Nanobody variants against a Caulobacter henricii antitoxin protein

The target was an antitoxin Xre/MbcA/ParS-like toxin-binding domain-containing protein from Caulobacter henricii, possibly a single domain of it: MRTMSRCMNADLDQAHDAELLLASGRALSGSELASTVQQIADRSGDILGSKEHAYTWLQSHLIPAFGGKTAQQIIAQGWGQAILDYLDELRYGGRG

The starting binder was a nanobody (VHH) of 124 residues: QVQLQESGGGLVQAGGSLRLSCAASGRTYSTYVMGWFRQAPGKEREFVAAVNLIGGETYYADSVKGRFTISRDNAKNTVFLQMNSLKPEDTAVYYCAGRTGYSITSTAEEYDYWGKGTQVTVSS

The predicted pose of the binder on its target:
Amino acid sequence: MRTMSRCMNADLDQAHDAELLLASGRALSGSELASTVQQIADRSGDILGSKEHAYTWLQSHLIPAFGGKTAQQIIAQGWGQAILDYLDELRYGGRG
Amino acid sequence: QVQLQESGGGLVQAGGSLRLSCAASGRTYSTYVMGWFRQAPGKEREFVAAVNLIGGETYYADSVKGRFTISRDNAKNTVFLQMNSLKPEDTAVYYCAGRTGYSITSTAEEYDYWGKGTQVTVSS
């Protein structure tokens, strides 16, 4: 989902859609990384407590399954799809 | 869909070395573990080595520890198996395999994608 607040112009910045960027497998940095992390945080509040908690988690929580890296580090390396899949497993595995 | 293509197999003298390559193509962004299995005639397929592409963790079968090294080139979606100090017992078809799960496993049934294999023959 596009977010107007993180893109200078949402209609002209469609190449920064987080899901499309993550599916590309490309390493991210700078504004693309920051925007992608924020978009994931905005959609993850349901399982990480709030959008604010999700943002902090993505930036700071060390994930043992990914070699002790944070989600932001994994996203930056081009492995952001793994973060989406991890969060999806939390949604389904945590319901029981 | 992910396709895996092995290369680098061949005939080598005992004590020699070979380097196998596995190139991944397609929707590789969700393949988090890649590894190698091998199968000799009349034997069951056995795990050789694997690497977690995200965190870099590696794991080796006991029979190859210290002789084989798995590595990766993330920019090319390629995994390598450096095989040193080869023995006739290493003769087998070597298969590249990919897994969408996060953890390394030696269980072949847990791997989702498979290459066609490359023959390695170690002569005495």
């Amino acid at each position: 989902m596009r977010t107007m607040s993180r893109c200078m112009n949402a209609d002209l910045d469609q190449a920064h859609d987080a899901e499309l960027l993550l599916a590309s497998g490309r390493a991210l940095s700078g504004s693309e990384l920051a925007s992608t992390v924020q978009q994931i945080a905005d959609r993850s509040g349901d399982i990480l407590g709030s959008k604010e908690h999700a943002y902090t988690w993505l930036q700071s929580h060390l994930i043992p399954a990914f070699g002790g890296k944070t989600a932001q580090q994994i996203i930056a390396q081009g492995w952001g799809q793994a973060i989406l899949d991890y969060l999806d497993e939390l949604r389904y595995g945590g319901r029981g | 869909q992910v396709q895996l293509q092995e290369s680098g197999g061949g005939l080598v003298q005992a004590g020699g070395s070979l380097r196998l390559s596995c190139a991944a193509s397609g929707r590789t962004y969700s393949t988090y573990v890649m590894g190698w299995f091998r199968q000799a005639p009349g034997k069951e397929r056995e795990f050789v080595a694997a690497v977690n592409l995200i965190g870099g963790e590696t794991y080796y079968a006991d029979s190859v520890k210290g002789r084989f090294t798995i590595s990766r080139d993330n920019a090319k979606n390629t995994v390598f198996l450096q095989m040193n100090s080869l023995k006739p017992e290493d003769t087998a078809v070597y298969y590249c395999a990919g897994r969408t799960g996060y953890s390394i496993t030696s269980t072949a049934e847990e791997y989702d994608y498979w290459g066609k294999g490359t023959q390695v023959t170690v002569s005495s």

The site combined helices and loops. Target Phe66 and Lys69 lay in a loop, while Ala23, Ile74, Trp79, Gln81, Ala82, Asp85, Tyr86 and Glu89 lay in helices. The nanobody met this mix of nonpolar and charged groups with Tyr29 and Tyr32 from CDR1, Leu53 and Ile54 from CDR2, and Tyr102 from CDR3. Numbering runs sequentially along each chain and follows no antibody scheme.

All structures and outcomes here were computed, so they are predictions of binding and not measurements. Each variant was built on the best design up to that point, called the reference, and compared with it. Every change was made in the nanobody.

Tyr102→Glu, in CDR3, underperformed the starting design in silico by a wide margin. The tyrosine had rested against target Phe66, Asp85, Tyr86 and Glu89 and hydrogen-bonded to the backbone of Asp85 and Tyr86. The variant could not be placed reliably on the target. Glutamate probably offered too little nonpolar surface to the two aromatic rings, while bringing a negative charge near two acidic side chains.

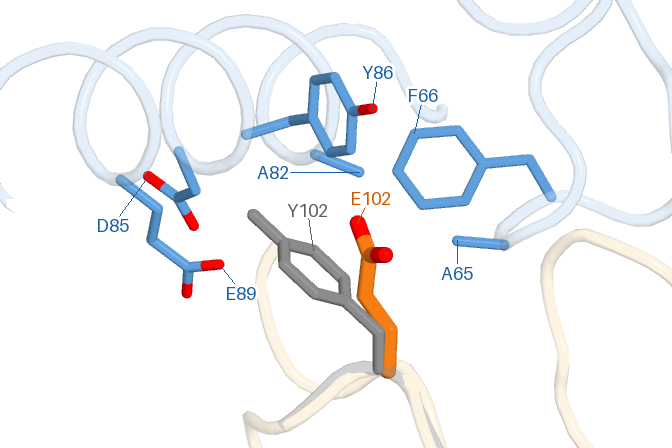
Tyr102→Glu laid onto the reference pose near target Phe66, Asp85, Tyr86 and Glu89, with the old side chain in gray, the new one in orange and target residues in blue. These views use one predicted model apiece and draw its polar contacts as dashes; the description keeps to bonds found in a majority of the models.

Tyr29→Gly/Leu53→Phe was predicted to be deleterious. In CDR1, Tyr29 had lain against target Ala23 and Gln81. In CDR2, Leu53 had leaned on target Trp79 and hydrogen-bonded to it through its own backbone. One change removed a side chain and the other enlarged one, but the variant had no dependable binding geometry and the two effects could not be separated.

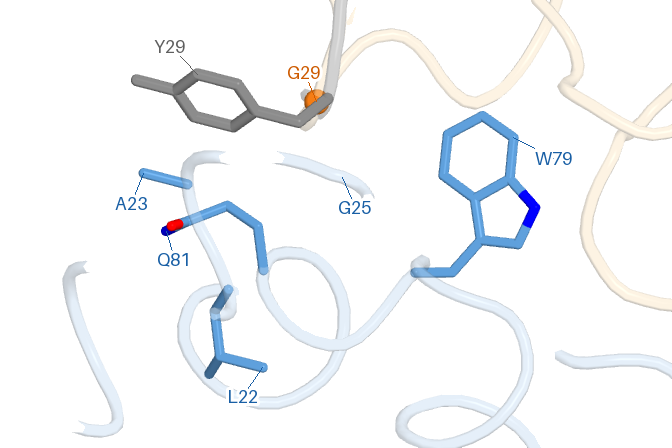
Tyr29→Gly laid onto the reference pose near target Ala23, Trp79 and Gln81.

Tyr102→Trp was predicted to be neutral, and the reference kept its tyrosine. The indole covered the same four target residues, Phe66, Asp85, Tyr86 and Glu89, without the hydrogen bonds to the helix backbone. This suggested that those bonds were dispensable as long as a sizeable nonpolar group occupied the spot.

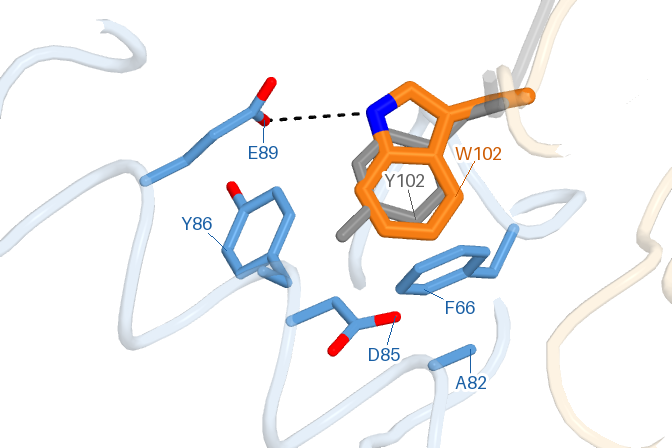
Tyr102→Trp beside target Phe66, Asp85, Tyr86 and Glu89.

With Tyr29→Trp/Leu53→Met, the design underperformed badly in silico. A larger ring replaced the tyrosine next to target Ala23 and Gln81, and a flexible, unbranched chain replaced the leucine on target Trp79. Both new residues were hydrophobic, so retaining that character was apparently not enough. The model found no convincing placement, and either change could have been responsible.

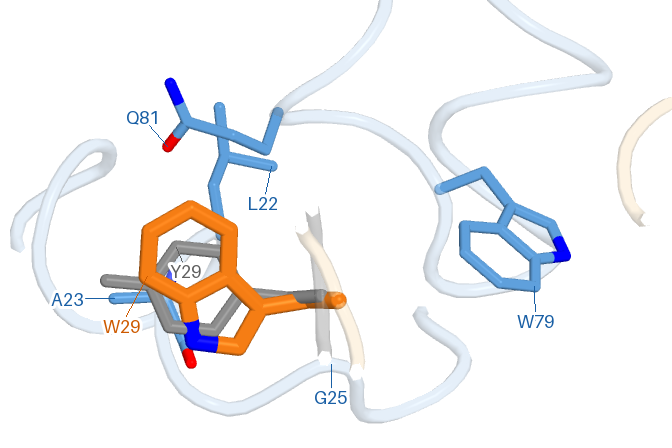
Tyr29→Trp laid onto the reference pose near target Ala23, Trp79 and Gln81.

Tyr32→Arg, in CDR1, was predicted to be strongly deleterious. Tyr32 had done two jobs, fitting against target Trp79 and Ala82 while hydrogen-bonding to Asp85 and to the backbone of Ala82. Arginine could in principle have paired with Asp85, but no well-defined complex emerged. A rigid ring with a polar tip seemed to suit this spot better than a flexible charged chain.

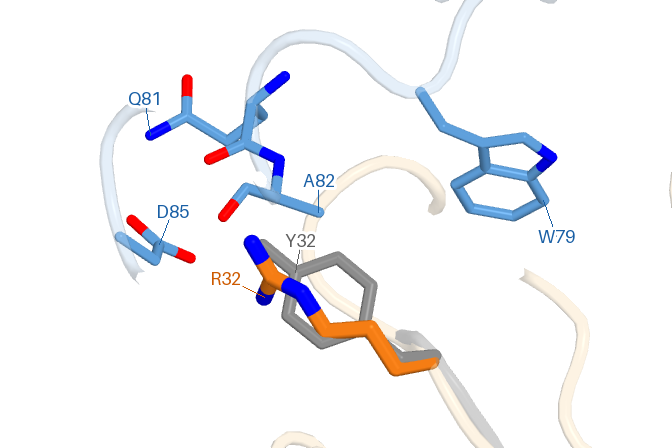
Tyr32→Arg laid onto the reference pose near target Trp79, Ala82 and Asp85.

The pair Thr31→Val/Gly55→Phe also underperformed heavily in silico. Thr31 in CDR1 had only grazed target Trp79, and Gly55 in CDR2 had only brushed target Phe66 and Gly67. Such light contacts did not explain the loss, and the variant's position was uncertain. Phenylalanine may have crowded the target loop or disturbed a turn that needed glycine, although the valine, which removed a hydroxyl, could not be excluded.

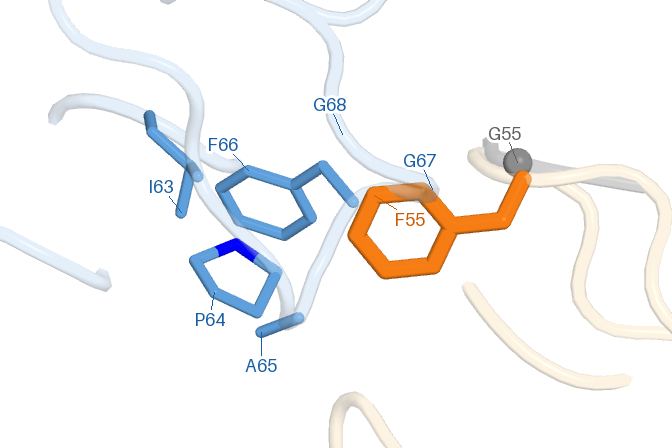
Gly55→Phe laid onto the reference pose near target Ala65, Phe66 and Gly67.

A large deleterious effect was predicted for Tyr102→Asp. As with glutamate, no trustworthy arrangement replaced the tyrosine's contacts with target Phe66, Asp85, Tyr86 and Glu89. Aspartate has even less hydrocarbon to bury, and its carboxylate would presumably have faced the same acidic neighbours.

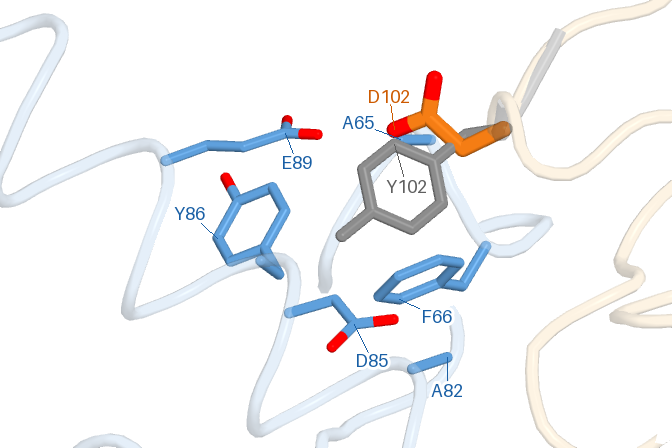
Tyr102→Asp laid onto the reference pose near target Phe66, Asp85, Tyr86 and Glu89.

Tyr29→Leu underperformed the reference in silico. This single change showed that position 29 mattered independently of position 53. Leucine is shorter than tyrosine and has no polar end, so it may have been a poorer match for the surface around target Ala23 and Gln81. Its own contacts could not be read, because the variant did not dock reliably.

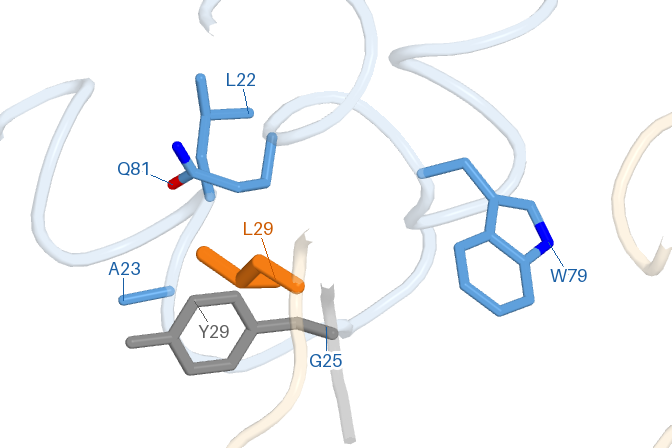
Tyr29→Leu laid onto the reference pose near target Ala23, Trp79 and Gln81.

Tyr102→Lys was predicted to be highly deleterious. A positive charge might have been expected to complement target Asp85 and Glu89, yet the model gave no credible binding mode. Since both signs of charge fared poorly, repulsion alone could not account for the results at position 102. More likely, any charged group was costly to bury against target Phe66 and Tyr86.

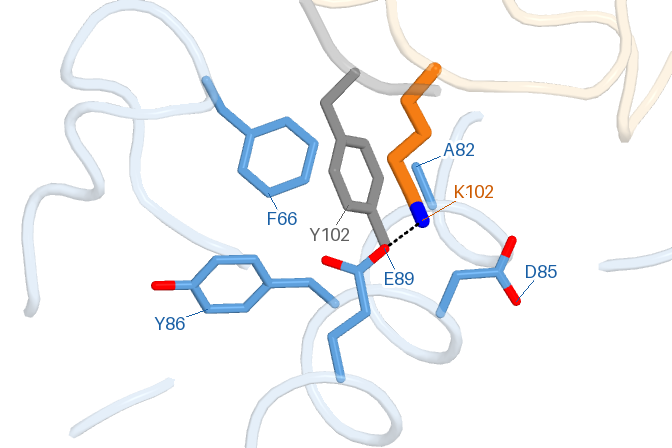
Tyr102→Lys with target Phe66, Asp85, Tyr86 and Glu89.

Tyr29→Arg/Asn52→Gln outperformed the starting design in silico and became the reference, with both changes carried forward. Where the tyrosine had met target Ala23 and Gln81, Arg29 lay against Gly25 and Trp79 and hydrogen-bonded to the backbone of Gln77. In CDR2, Asn52 had scarcely reached target Ala65, whereas Gln52, one methylene longer, hydrogen-bonded to its backbone. Added reach plausibly gave both polar groups access to the target's main chain, but this variant could not apportion the gain between them.

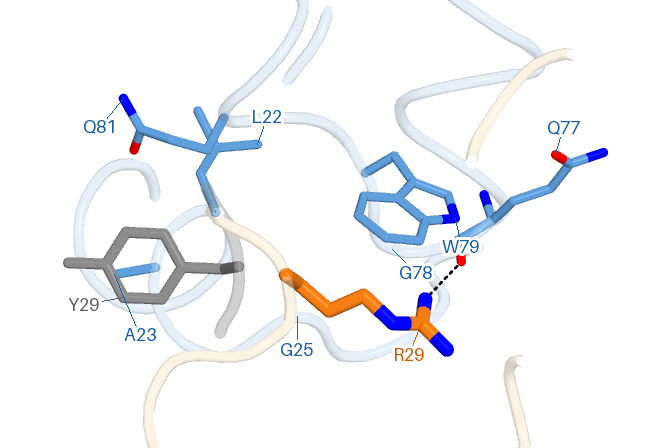
Tyr29→Arg with target Ala23, Gly25, Gln77, Trp79 and Gln81.

Arg29→Leu, made on the new reference, was predicted to be deleterious. Leucine touched target Ala23 and Gly25 but gave up the contact with Trp79 and the hydrogen bond to Gln77. Nearby, nanobody Tyr32 lost its bond to the backbone of target Ala82 and its close fit against Asp85. Leucine had now fallen short of both tyrosine and arginine, suggesting that position 29 favored a long side chain with a polar end and helped to seat the rest of CDR1.

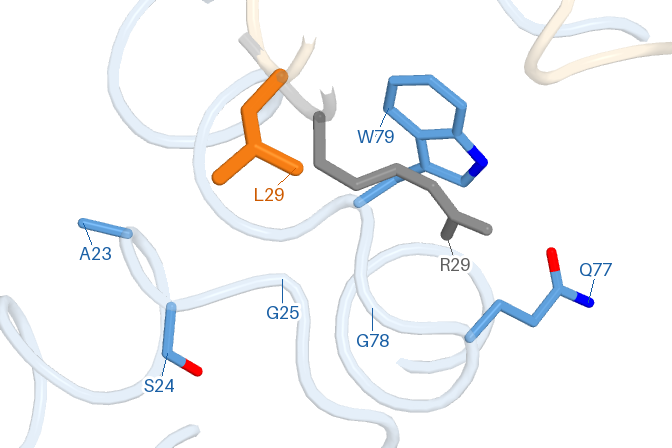
Arg29→Leu with target Ala23, Gly25, Gln77 and Trp79.

Leu53→Thr/Ser103→Gln fell far below the reference in silico. Thr53 still touched target Trp79, and position 103 in CDR3 made no consistent contact with the target as either serine or glutamine. Nanobody Arg29 lost its hydrogen bond to target Gln77. The smaller, more polar threonine may have covered the indole less well, but an indirect effect through CDR3 was also possible, and the contacts did not explain the size of the drop.

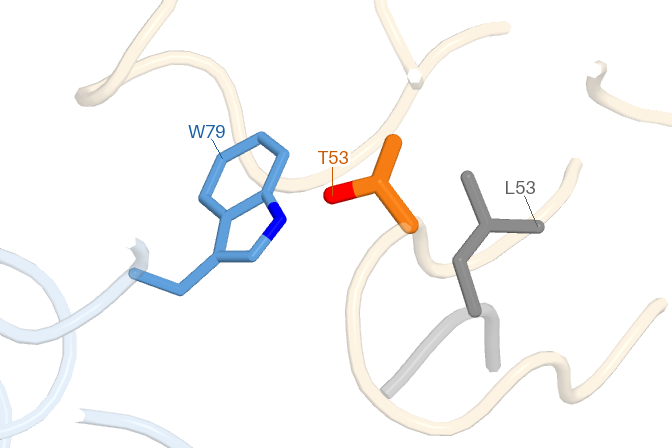
Leu53→Thr beside target Trp79.

On its own, Leu53→Asn was predicted to be deleterious. Asparagine stayed in contact with target Trp79, and the bond from nanobody Arg29 to target Gln77 again disappeared. Asparagine resembles leucine in shape but ends in an amide, so the result pointed to a preference for a nonpolar partner on the indole. The variants carrying phenylalanine or methionine here had also underperformed, though each included a second change.

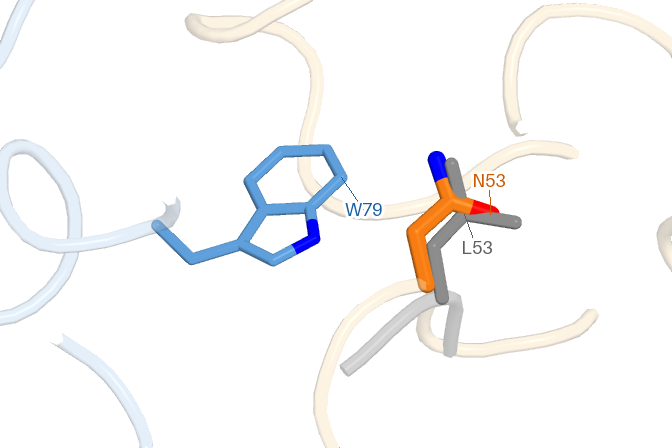
Leu53→Asn beside target Trp79.

Gln52→Leu underperformed sharply in silico. Leucine's side chain could not reproduce the glutamine's hydrogen bond to the backbone of target Ala65, and the complex was no longer modelled with confidence. Both amides, asparagine and glutamine, had supported a defined complex, so position 52 appeared to need a polar group, whether for the target loop or for the shape of CDR2 itself.

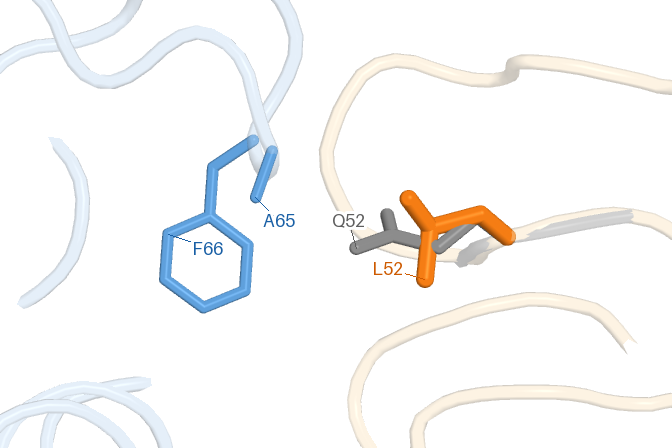
Gln52→Leu laid onto the reference pose near target Ala65 and Phe66.

Tyr102→Leu was predicted to be beneficial, and this variant became the reference. In the preceding reference, the tyrosine had contacted target Ala65, Phe66, Tyr86 and Glu89, with a hydrogen bond to Glu89. Leucine kept Phe66 and Tyr86 and exchanged the others for Ala82 and Asp85. A compact nonpolar side chain probably nestled more closely against the helix, in keeping with the tolerance of tryptophan and the poor showing of charged residues.

The gain came despite apparent costs. Nanobody Arg29 and Gln52 lost their hydrogen bonds to target Gln77 and Ala65, and framework Arg72 came close to the similarly charged target Lys69. Those two bonds were therefore not essential, and their loss was unlikely to be the whole explanation for the earlier results at positions 29, 52 and 53.

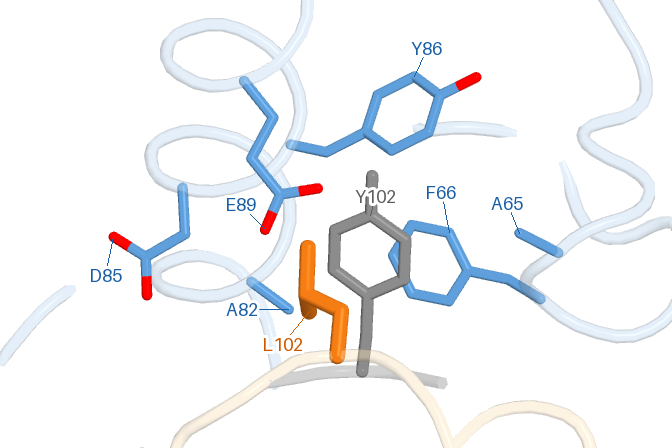
Tyr102→Leu with target Ala65, Phe66, Ala82, Asp85, Tyr86 and Glu89.

Ile54→Val, in CDR2, underperformed that reference in silico and was not kept. Like isoleucine, valine sat among target Phe66, Ile74 and Trp79 and made a hydrogen bond from its backbone to Lys69, but the nanobody shifted on the target. With the partners unchanged, the contacts alone did not explain the loss. Having one carbon fewer may have left this hydrophobic pocket underfilled.

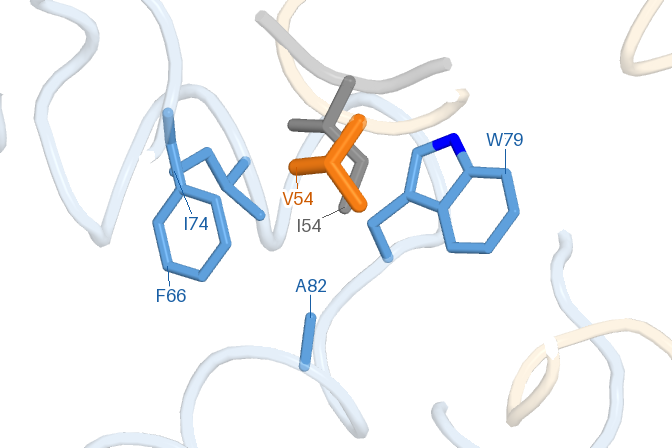
Ile54→Val among target Phe66, Ile74, Trp79 and Ala82.

The best design overall carried Tyr29→Arg/Asn52→Gln/Tyr102→Leu. It far outperformed the starting design in silico, although its interface was predicted with only moderate confidence. Its sequence was: QVQLQESGGGLVQAGGSLRLSCAASGRTRSTYVMGWFRQAPGKEREFVAAVQLIGGETYYADSVKGRFTISRDNAKNTVFLQMNSLKPEDTAVYYCAGRTGLSITSTAEEYDYWGKGTQVTVSS

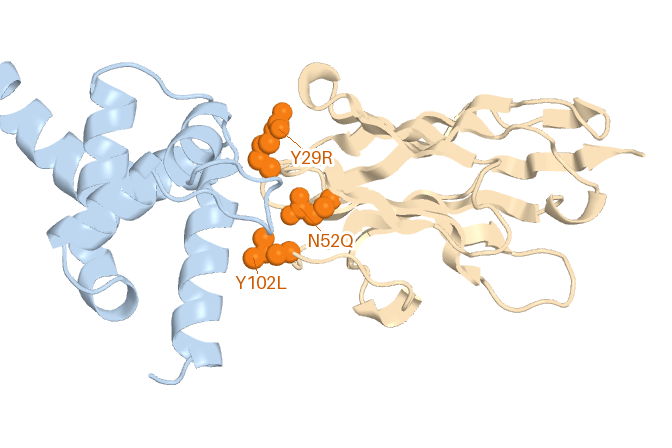
The final complex, with the target in pale blue, the nanobody in pale orange and the side chains that differ from the start as orange spheres.

Overall, the predictions favored a binder that covered the target's nonpolar surface around Phe66 and Trp79 with closely fitting side chains. Nanobody position 102 did best with leucine against target Phe66, Ala82, Asp85 and Tyr86, and also accepted tyrosine or tryptophan. Isoleucine was preferred at 54, in the pocket formed by target Phe66, Ile74 and Trp79, and leucine at 53, on Trp79. Tyr32 supplied both a ring for that surface and hydrogen bonds to target Ala82 and Asp85. Around this core, the favored residues were long and polar-ended: arginine at 29, along target Gly25 and Trp79, together with glutamine at 52.

The predictions argued against a charge of either sign at 102 and against arginine at 32, despite the acidic target residues nearby. They also disfavored leucine at 29 or 52, a polar side chain at 53 and a shorter one at 54. Bulk at 55 remained suspect, having been tried only alongside another change.